The target is a bacterial GntR-family transcriptional regulator found in a cluster with a beta-lactamase.

Target sequence: MRPAYMRIRDQIKNEIDQEIWKIGERLPSERDLSETFQVSRMTLRQAISLLVEDGVLERRVGSGTFVASTRVQEK

Starting nanobody, numbered sequentially along the chain: QVQLVESGGGLVQAGGSLRLSCAASGRTSGLNAMGWYRQAPGKQRELVAAIIKLVGPVYGDFVKGRFTISRGNAKNTVYLQMNSLSVEDTAVYYCAAKRMGESFNSSIDVDDMDYWGQGTQVTVSS

Structure prediction before any mutation:
Amino acid sequence: MRPAYMRIRDQIKNEIDQEIWKIGERLPSERDLSETFQVSRMTLRQAISLLVEDGVLERRVGSGTFVASTRVQEK
Amino acid sequence: QVQLVESGGGLVQAGGSLRLSCAASGRTSGLNAMGWYRQAPGKQRELVAAIIKLVGPVYGDFVKGRFTISRGNAKNTVYLQMNSLSVEDTAVYYCAAKRMGESFNSSIDVDDMDYWGQGTQVTVSS
């Protein structure tokens, strides 16, 4: 059984890899994501942070979290 | 403003297969879900299948594994592969899409969909 944050990280990454989320598209707020996945804000934030560290997502202060353009090269 | 165009409908014999396509154009960034609904004469429009961001595919109970929804590569296109068709599948099939509003949610009830195509007729003959 995998930790919830890993499951969430993998699900988001898979959708980005499949281009379901377009480059530069804004993700829902952390509040909405935590409600969607039925996890705490802390757990959701952990998953997002891993994706930011891997360059899959980027945070823009005051604007939210976005699909990073530098990850498109894997396709 | 999003336009949805269905294709792939037609006449097919029972037991046969069809593949429907729906292409979205316009302001397609921010679409949260896309999917297929159908309406037979005298019946209410009902969910066939939808793909919801972060949730994945969802199917109506009557599908029972016969249909598969999928996305096209890097395009705002969804496909519905329909196998093992029966006369009960005869209906107009509509593509629909939902935009992420002020807050994200995964509801895909008929009343929650923001955009509709014109529909494509699927007729299954015995």

All structures and changes in binding described here are predictions, not measurements.

The first mutant changes the nanobody's Met100 to Trp and Asp109 to Gly, both in CDR3, and is predicted to strengthen binding. Met100 rests against the target's Pro28, while the broader Trp ring reaches Arg26 and Leu27 as well. The binder's Phe104 also gains contact with the target's Trp21. Position 109 makes no lasting contact before or after, but Gly could alter how the loop bends, so neither mutation can take sole credit. Both are carried forward.

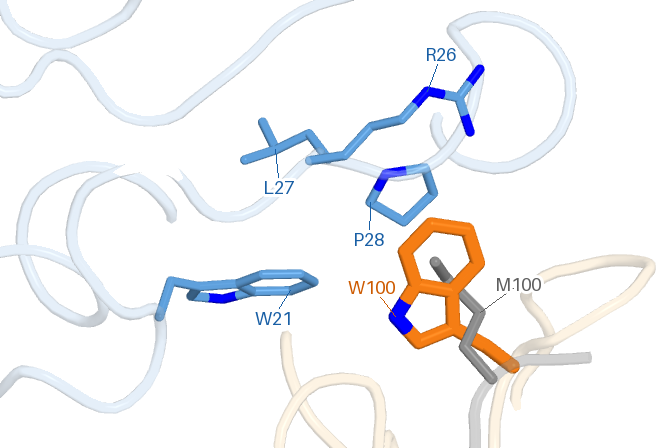
Met100 to Trp, with the old side chain in gray, the new one in orange, and target residues Trp21, Arg26, Leu27 and Pro28 in blue. The close-ups each come from a single predicted structure, whose polar contacts are dashed; a bond that most other predictions lack is treated as absent in the text.

Next come Lys53 to Asp and Val55 to Leu in CDR2, with Ser103 to Phe and Phe104 to Asp in CDR3. The predicted effect is strongly negative. Lys53 forms a salt bridge with the target's Glu25, and Phe104 lies against the target's Trp21, Pro28 and Asp32. The mutant cannot be placed reliably, but each new Asp would sit near an acidic target residue, probably trading attraction or packing for repulsion.

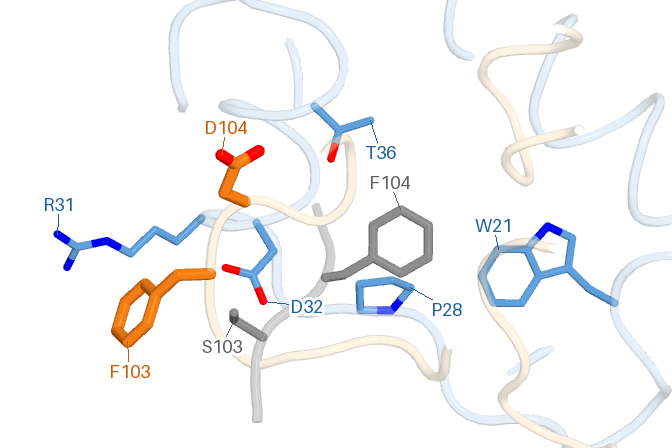
Phe104 to Asp and Ser103 to Phe, overlaid on the earlier pose beside target Trp21, Pro28, Arg31 and Asp32.

Combining Leu54 to Thr, Trp100 to Val, Glu102 to His and Phe104 to Leu gives a far poorer predicted binder than the best design so far. In that design, Leu54 of CDR2 nestles among the target's hydrophobic Ile12, Trp21 and Phe37. No dependable complex emerges for the mutant, though shrinking the side chains at 54, 100 and 104 together plausibly removes much of the nonpolar contact.

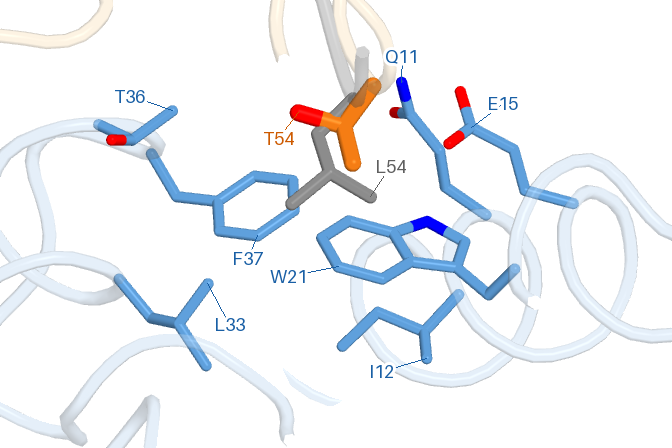
Leu54 to Thr, overlaid on the earlier pose among target Ile12, Trp21 and Phe37.

Ser29 to Phe, Gly30 to Lys, Trp100 to Leu and Asn105 to Ser together are predicted to weaken binding. Gly30, in CDR1, hydrogen bonds through its backbone to the target's Glu25. Lys might seem a natural partner for that acid, but Gly can adopt backbone shapes that other residues resist. The mutant's position is uncertain, and losing the Trp100 contacts could also contribute.

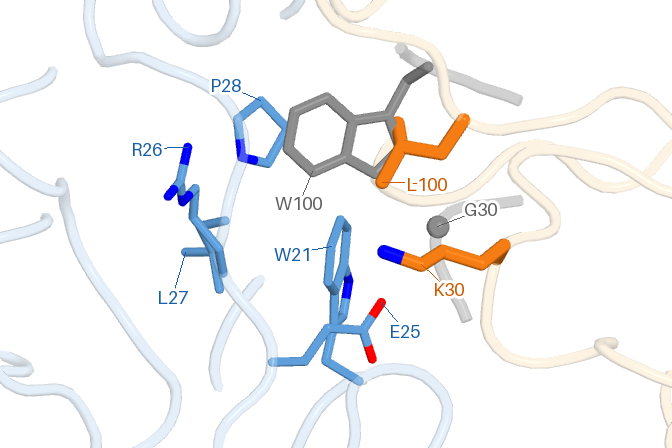
Trp100 to Leu and Gly30 to Lys, with target Glu25, Arg26, Leu27 and Pro28.

With Gly30 to Arg and Leu54 to Glu, the nanobody is much less likely to bind, by the model. No convincing arrangement is found, so the old contacts are the only guide. Glu54 would bring a charge against the target's Ile12, Trp21 and Phe37, where shedding its water is costly, and Arg30 may disturb the backbone bond to the target's Glu25.

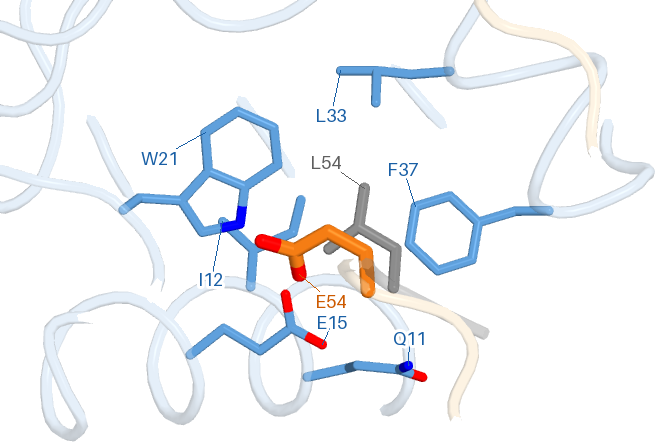
Leu54 to Glu, superimposed on the earlier pose with target Ile12, Glu15, Trp21 and Phe37.

A mutant carrying Ser29 to Asn, Lys53 to Phe, Trp100 to Met and Ser103 to Leu is predicted to weaken binding sharply. Lys53 does several jobs: it lies along the target's Ile20 and Trp21, hydrogen bonds to the backbone of Ile20, and pairs with Glu25. Phe could supply nonpolar surface but has no charged tip. That is a plausible cause, although the mutant has no trustworthy structure to confirm it.

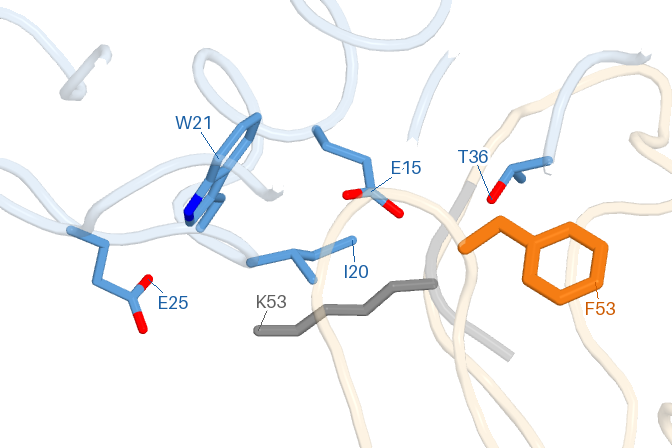
Lys53 to Phe, beside target Ile20, Trp21 and Glu25.

Changing Leu54 to Phe and Phe104 to Val has a large negative predicted effect. Both positions stay hydrophobic, yet the model no longer settles on a binding mode. Phe54 may crowd the target's Trp21 and Phe37, while Val104 may be too short to reach the target's Pro28. Shape seems to matter as well as hydrophobicity.

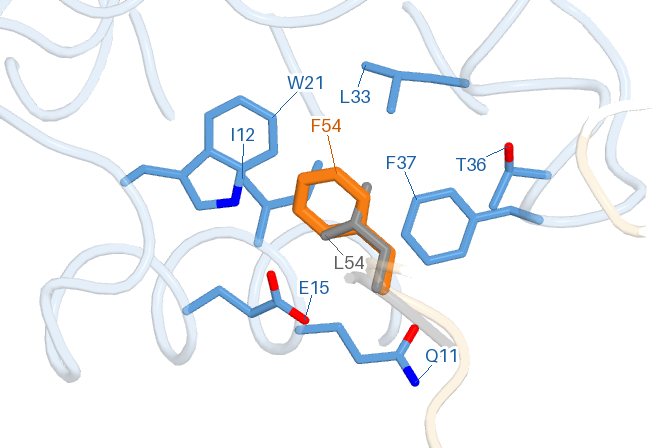
Leu54 to Phe, among target Ile12, Trp21, Leu33 and Phe37.

Changing Val55 to Tyr and Ser103 to Arg yields a better predicted binder. Val55 only grazes the target's Gln11 and Thr36, whereas Tyr leans on Thr36 and hydrogen bonds to it. Ser103 hardly reaches the target's Asp32, whereas Arg forms salt bridges with Asp32 and Glu35 and lies against Arg31. The acids presumably offset that nearby like charge. Elsewhere, the binder's Leu54 shifts its packing from the target's Ile12 to Glu15, and framework Asn76 gains a hydrogen bond to the target's Lys22. Either mutation could drive the gain, and both join the best design so far.

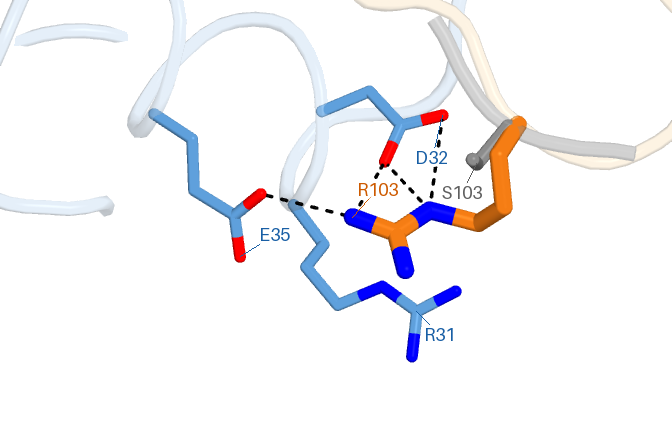
Ser103 to Arg, with target Arg31, Asp32 and Glu35.

Lys53 to Val, paired with Leu54 to Lys, makes binding far less likely in the model. CDR2 keeps its net charge, but the Lys moves from a position that reaches the target's Glu25 to one facing its aromatic Trp21 and Phe37. The new geometry is unresolved; a lost salt bridge and a partly buried charge are both reasonable suspects.

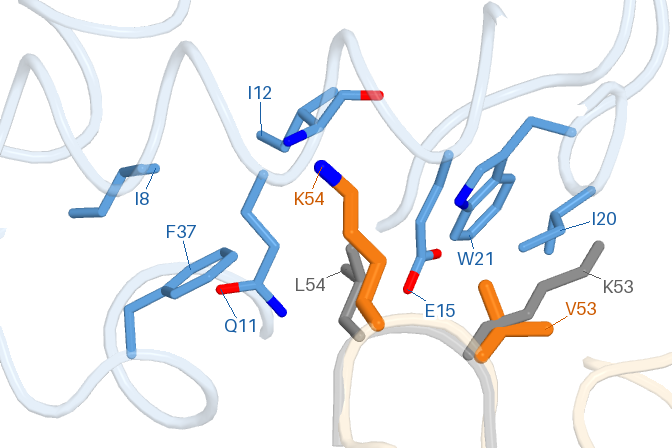
Leu54 to Lys and Lys53 to Val, overlaid on the earlier pose near target Glu15, Ile20, Trp21 and Phe37.

The next mutant combines Gly30 to His, Leu54 to Glu, Arg103 to Asp and Phe104 to Val, and is a much poorer predicted binder. It cannot be positioned with any certainty. Asp103 would face the target's Asp32 and Glu35 with a like charge, while the mutations at 54 and 104 would probably erode packing in both CDR2 and CDR3.

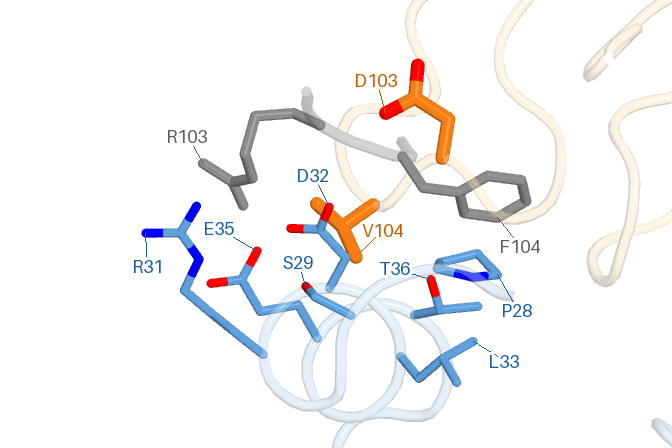
Phe104 to Val and Arg103 to Asp, set on the earlier pose with target Pro28, Arg31, Asp32 and Glu35.

Trp100 to Gln with Arg103 to Gly is predicted to weaken binding greatly. Gln100 keeps none of Trp's hold on the target's Arg26, Leu27 and Pro28, and Gly103 merely brushes the target's Asp32, with the salt bridges gone. The losses extend into CDR2, where Lys53 gives up its hydrogen bond to the target's Ile20 backbone and Leu54 its packing against the target's Glu15.

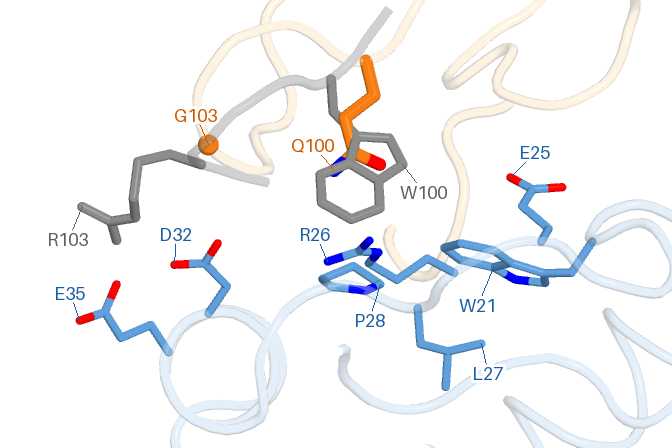
Trp100 to Gln and Arg103 to Gly, with target Arg26, Leu27, Pro28, Asp32 and Glu35.

For Arg103 to Ile and Phe104 to Leu, the predicted effect is strongly negative. Ile cannot pair with the target's Asp32 and Glu35, and Leu lacks the flat ring that lies against the target's Trp21 and Pro28. Without a reliable complex, it is only an inference that this stretch of CDR3 needs more than aliphatic bulk.

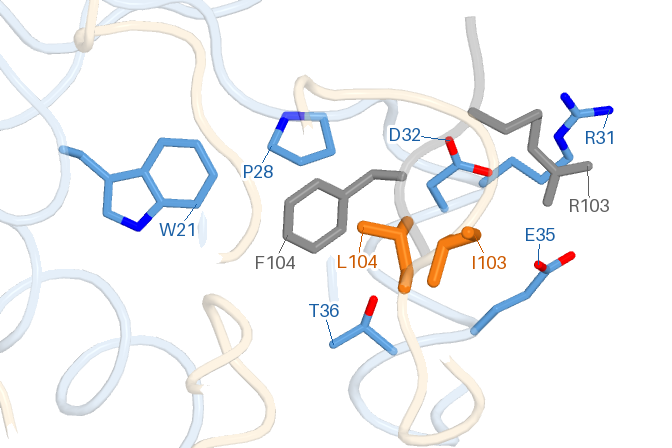
Phe104 to Leu and Arg103 to Ile, overlaid on the earlier pose beside target Trp21, Pro28, Asp32 and Glu35.

Leu54 to Arg, Tyr55 to Leu, Arg103 to Gln and Phe104 to Asn together make a far poorer predicted binder. Its placement is unclear, but every mutation replaces a contacting residue. Positions 54 and 104 turn polar, Leu55 has no hydroxyl to offer the target's Thr36, and Gln103 has no charge for the target's acids.

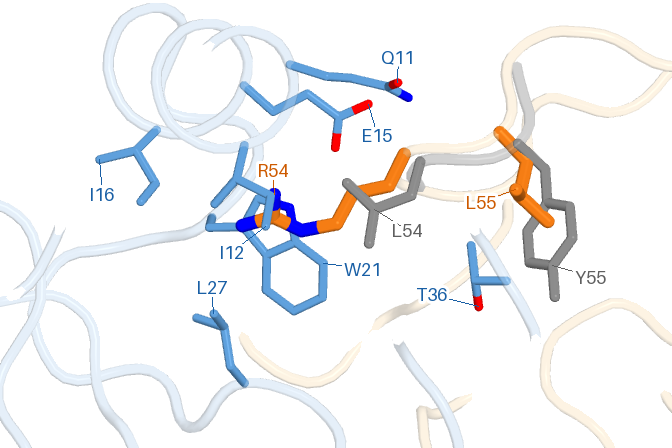
Leu54 to Arg and Tyr55 to Leu, superimposed on the earlier pose with target Gln11, Glu15, Trp21 and Thr36.

By the model, Trp100 to Arg plus Arg103 to Gly leaves the nanobody much less likely to bind. No well-defined complex results. CDR3 still carries an Arg, but at a position that faces the target's Arg26, Leu27 and Pro28, where it is unlikely to replace the salt bridges to Asp32 and Glu35.

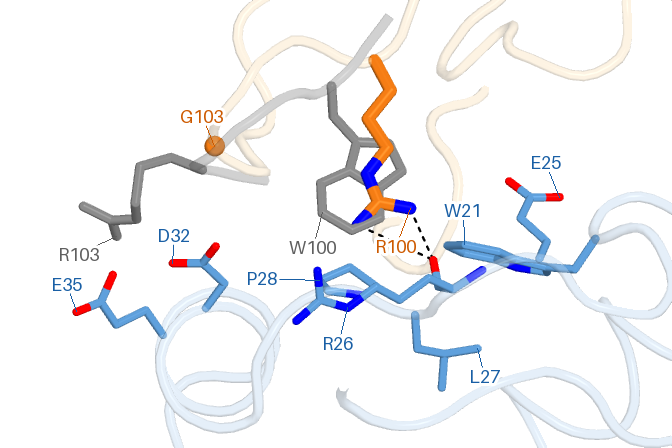
Trp100 to Arg and Arg103 to Gly, near target Arg26, Pro28, Asp32 and Glu35.

Arg103 to Lys and Phe104 to Val are jointly predicted to weaken binding by a wide margin. Lys keeps the positive charge yet makes no persistent target contact. Val still touches the target's Asp32, but loses the backbone hydrogen bond to it and the contacts with Trp21 and Pro28. The binder's Gly30 and Lys53 also lose hydrogen bonds, and Leu54 some packing. Arg's forked tip may suit the acids better, or Phe104 may hold its neighbor in place; this mutant cannot separate the two.

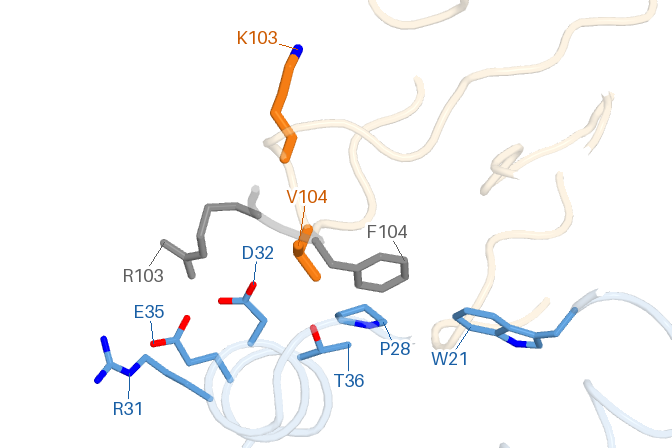
Phe104 to Val and Arg103 to Lys, with target Trp21, Pro28, Asp32 and Glu35.

Another mutant takes the nanobody's Asn32 to Ala, Val58 to Gln, Trp100 to Met and Ile108 to Val, and the predicted effect is positive. Met100 gives up the target's Arg26, Leu27 and Pro28 and settles against Trp21, which the binder's Phe104 no longer contacts. Positions 32, 58 and 108 have no sustained contact before or after, so the contacts do not explain the gain. They do show that Trp100 is dispensable in this setting. All four mutations are carried forward.

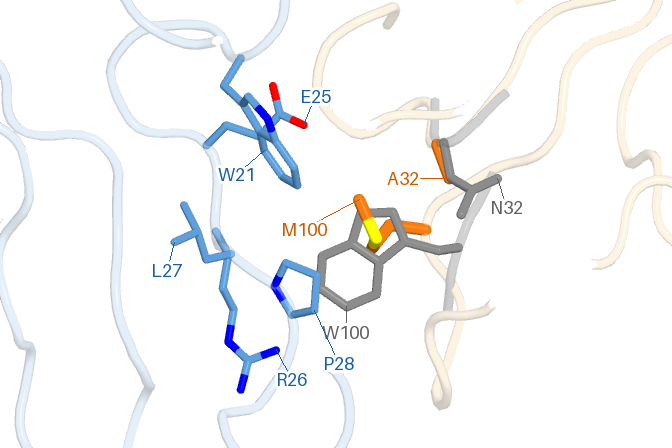
The binder's Trp100 to Met and Asn32 to Ala, with target Trp21, Arg26, Leu27 and Pro28.

Gly30 to Arg with Glu102 to Leu is a much poorer predicted binder than the best design so far. Glu102 only skims the target's Asp32, whereas Gly30 makes the backbone bond to the target's Glu25. The mutant's binding mode is undetermined. Every replacement of Gly30 has accompanied a loss, which casts suspicion on it, though none was tested alone.

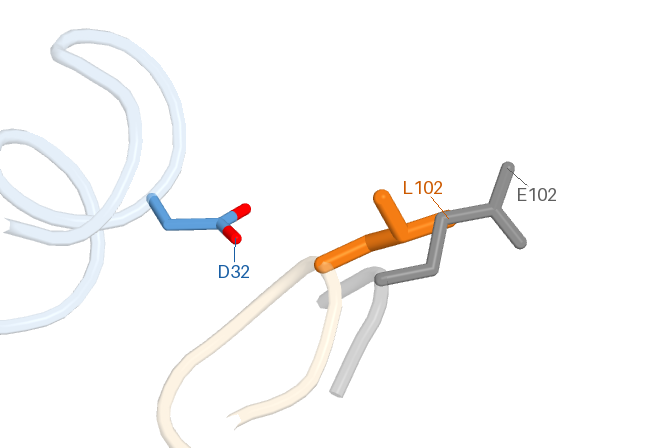
Glu102 to Leu, overlaid on the earlier pose next to target Asp32.

Mutating Leu54 to Ala and Arg103 to Lys is predicted to weaken binding severely. The model offers no firm placement. Ala could in principle keep the backbone hydrogen bonds to the target's Gln11 and Glu15, but its methyl group would probably leave a gap beside Trp21 and Phe37. Lys may also be an imperfect substitute for Arg.

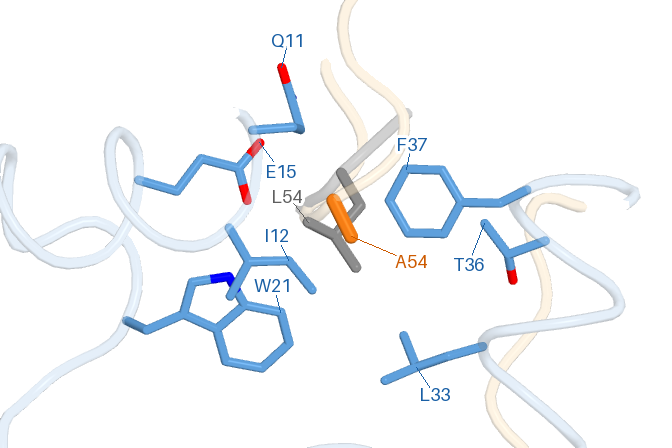
Leu54 to Ala, among target Gln11, Glu15, Trp21 and Phe37.

With Ser29 to Phe, Arg103 to Thr, Ser106 to Ile and Asp111 to Ser, the predicted effect is large and negative. Phe29 gains packing against the target's Lys22 and Glu25, and Phe104 against the target's Thr36. However, Thr103 loses the salt bridges, Tyr55 lets go of the target's Thr36, and Asn76 no longer bonds to the target's Lys22. The added packing apparently cannot repay these losses, and the mutations are dropped.

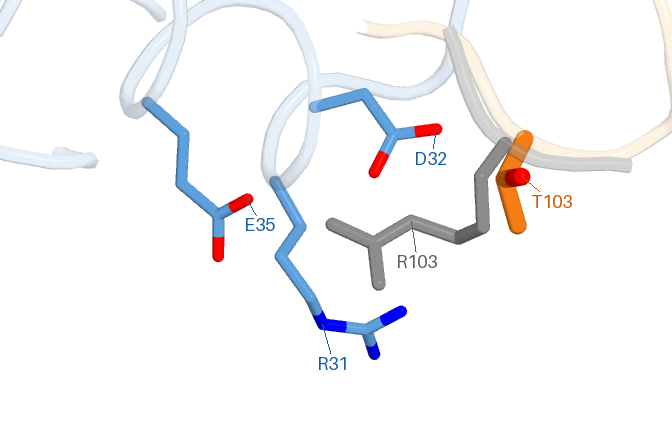
Arg103 to Thr, with target Arg31, Asp32 and Glu35.

The best design overall carries Asn32 to Ala, Val55 to Tyr, Val58 to Gln, Ser103 to Arg, Ile108 to Val and Asp109 to Gly, with position 100 back at Met. It is a far better predicted binder than the starting nanobody, and its interface is modelled with moderate confidence.

Final sequence: QVQLVESGGGLVQAGGSLRLSCAASGRTSGLAAMGWYRQAPGKQRELVAAIIKLYGPQYGDFVKGRFTISRGNAKNTVYLQMNSLSVEDTAVYYCAAKRMGERFNSSVGVDDMDYWGQGTQVTVSS

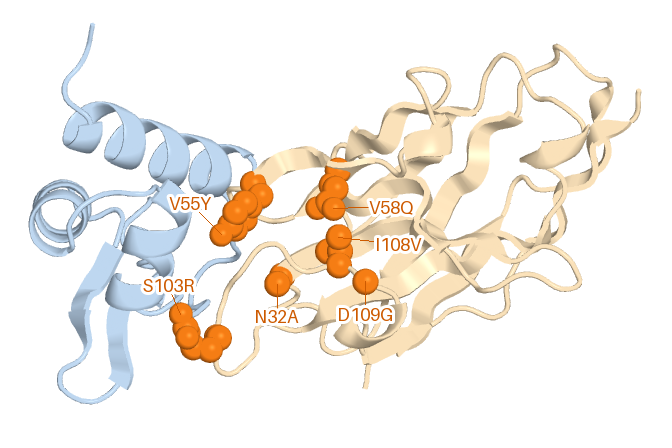
The whole final complex, with the target in pale blue, the binder in pale orange, and side chains that differ from the start as orange spheres.

Against this target, the predictions favor well-fitted hydrophobic side chains flanked by precisely placed positive charges. They favor Leu54 against the target's Trp21 and Phe37, its backbone bonded to Gln11 and Glu15, and Phe104 against the target's Pro28 and Asp32. Position 100 accommodates a large nonpolar residue, either Met or Trp. Around these, Lys53 pairs with the target's Glu25, Arg103 with its Asp32 and Glu35, and Tyr55 hydrogen bonds to its Thr36. Gly30 adds a backbone bond to the target's Glu25, while framework Arg71 and Asn76 meet the target's Ile20 and Lys22, respectively.

The predictions disfavor adding a side chain at 30, removing or reversing the charge at 53 or 103, placing a polar or differently sized residue at 54, and giving up the ring at 104. Even Lys at 103 appears only in poorer mutants. Because every mutant carries several mutations, these preferences are inferred from recurring patterns and contacts, and none is established for a single position alone.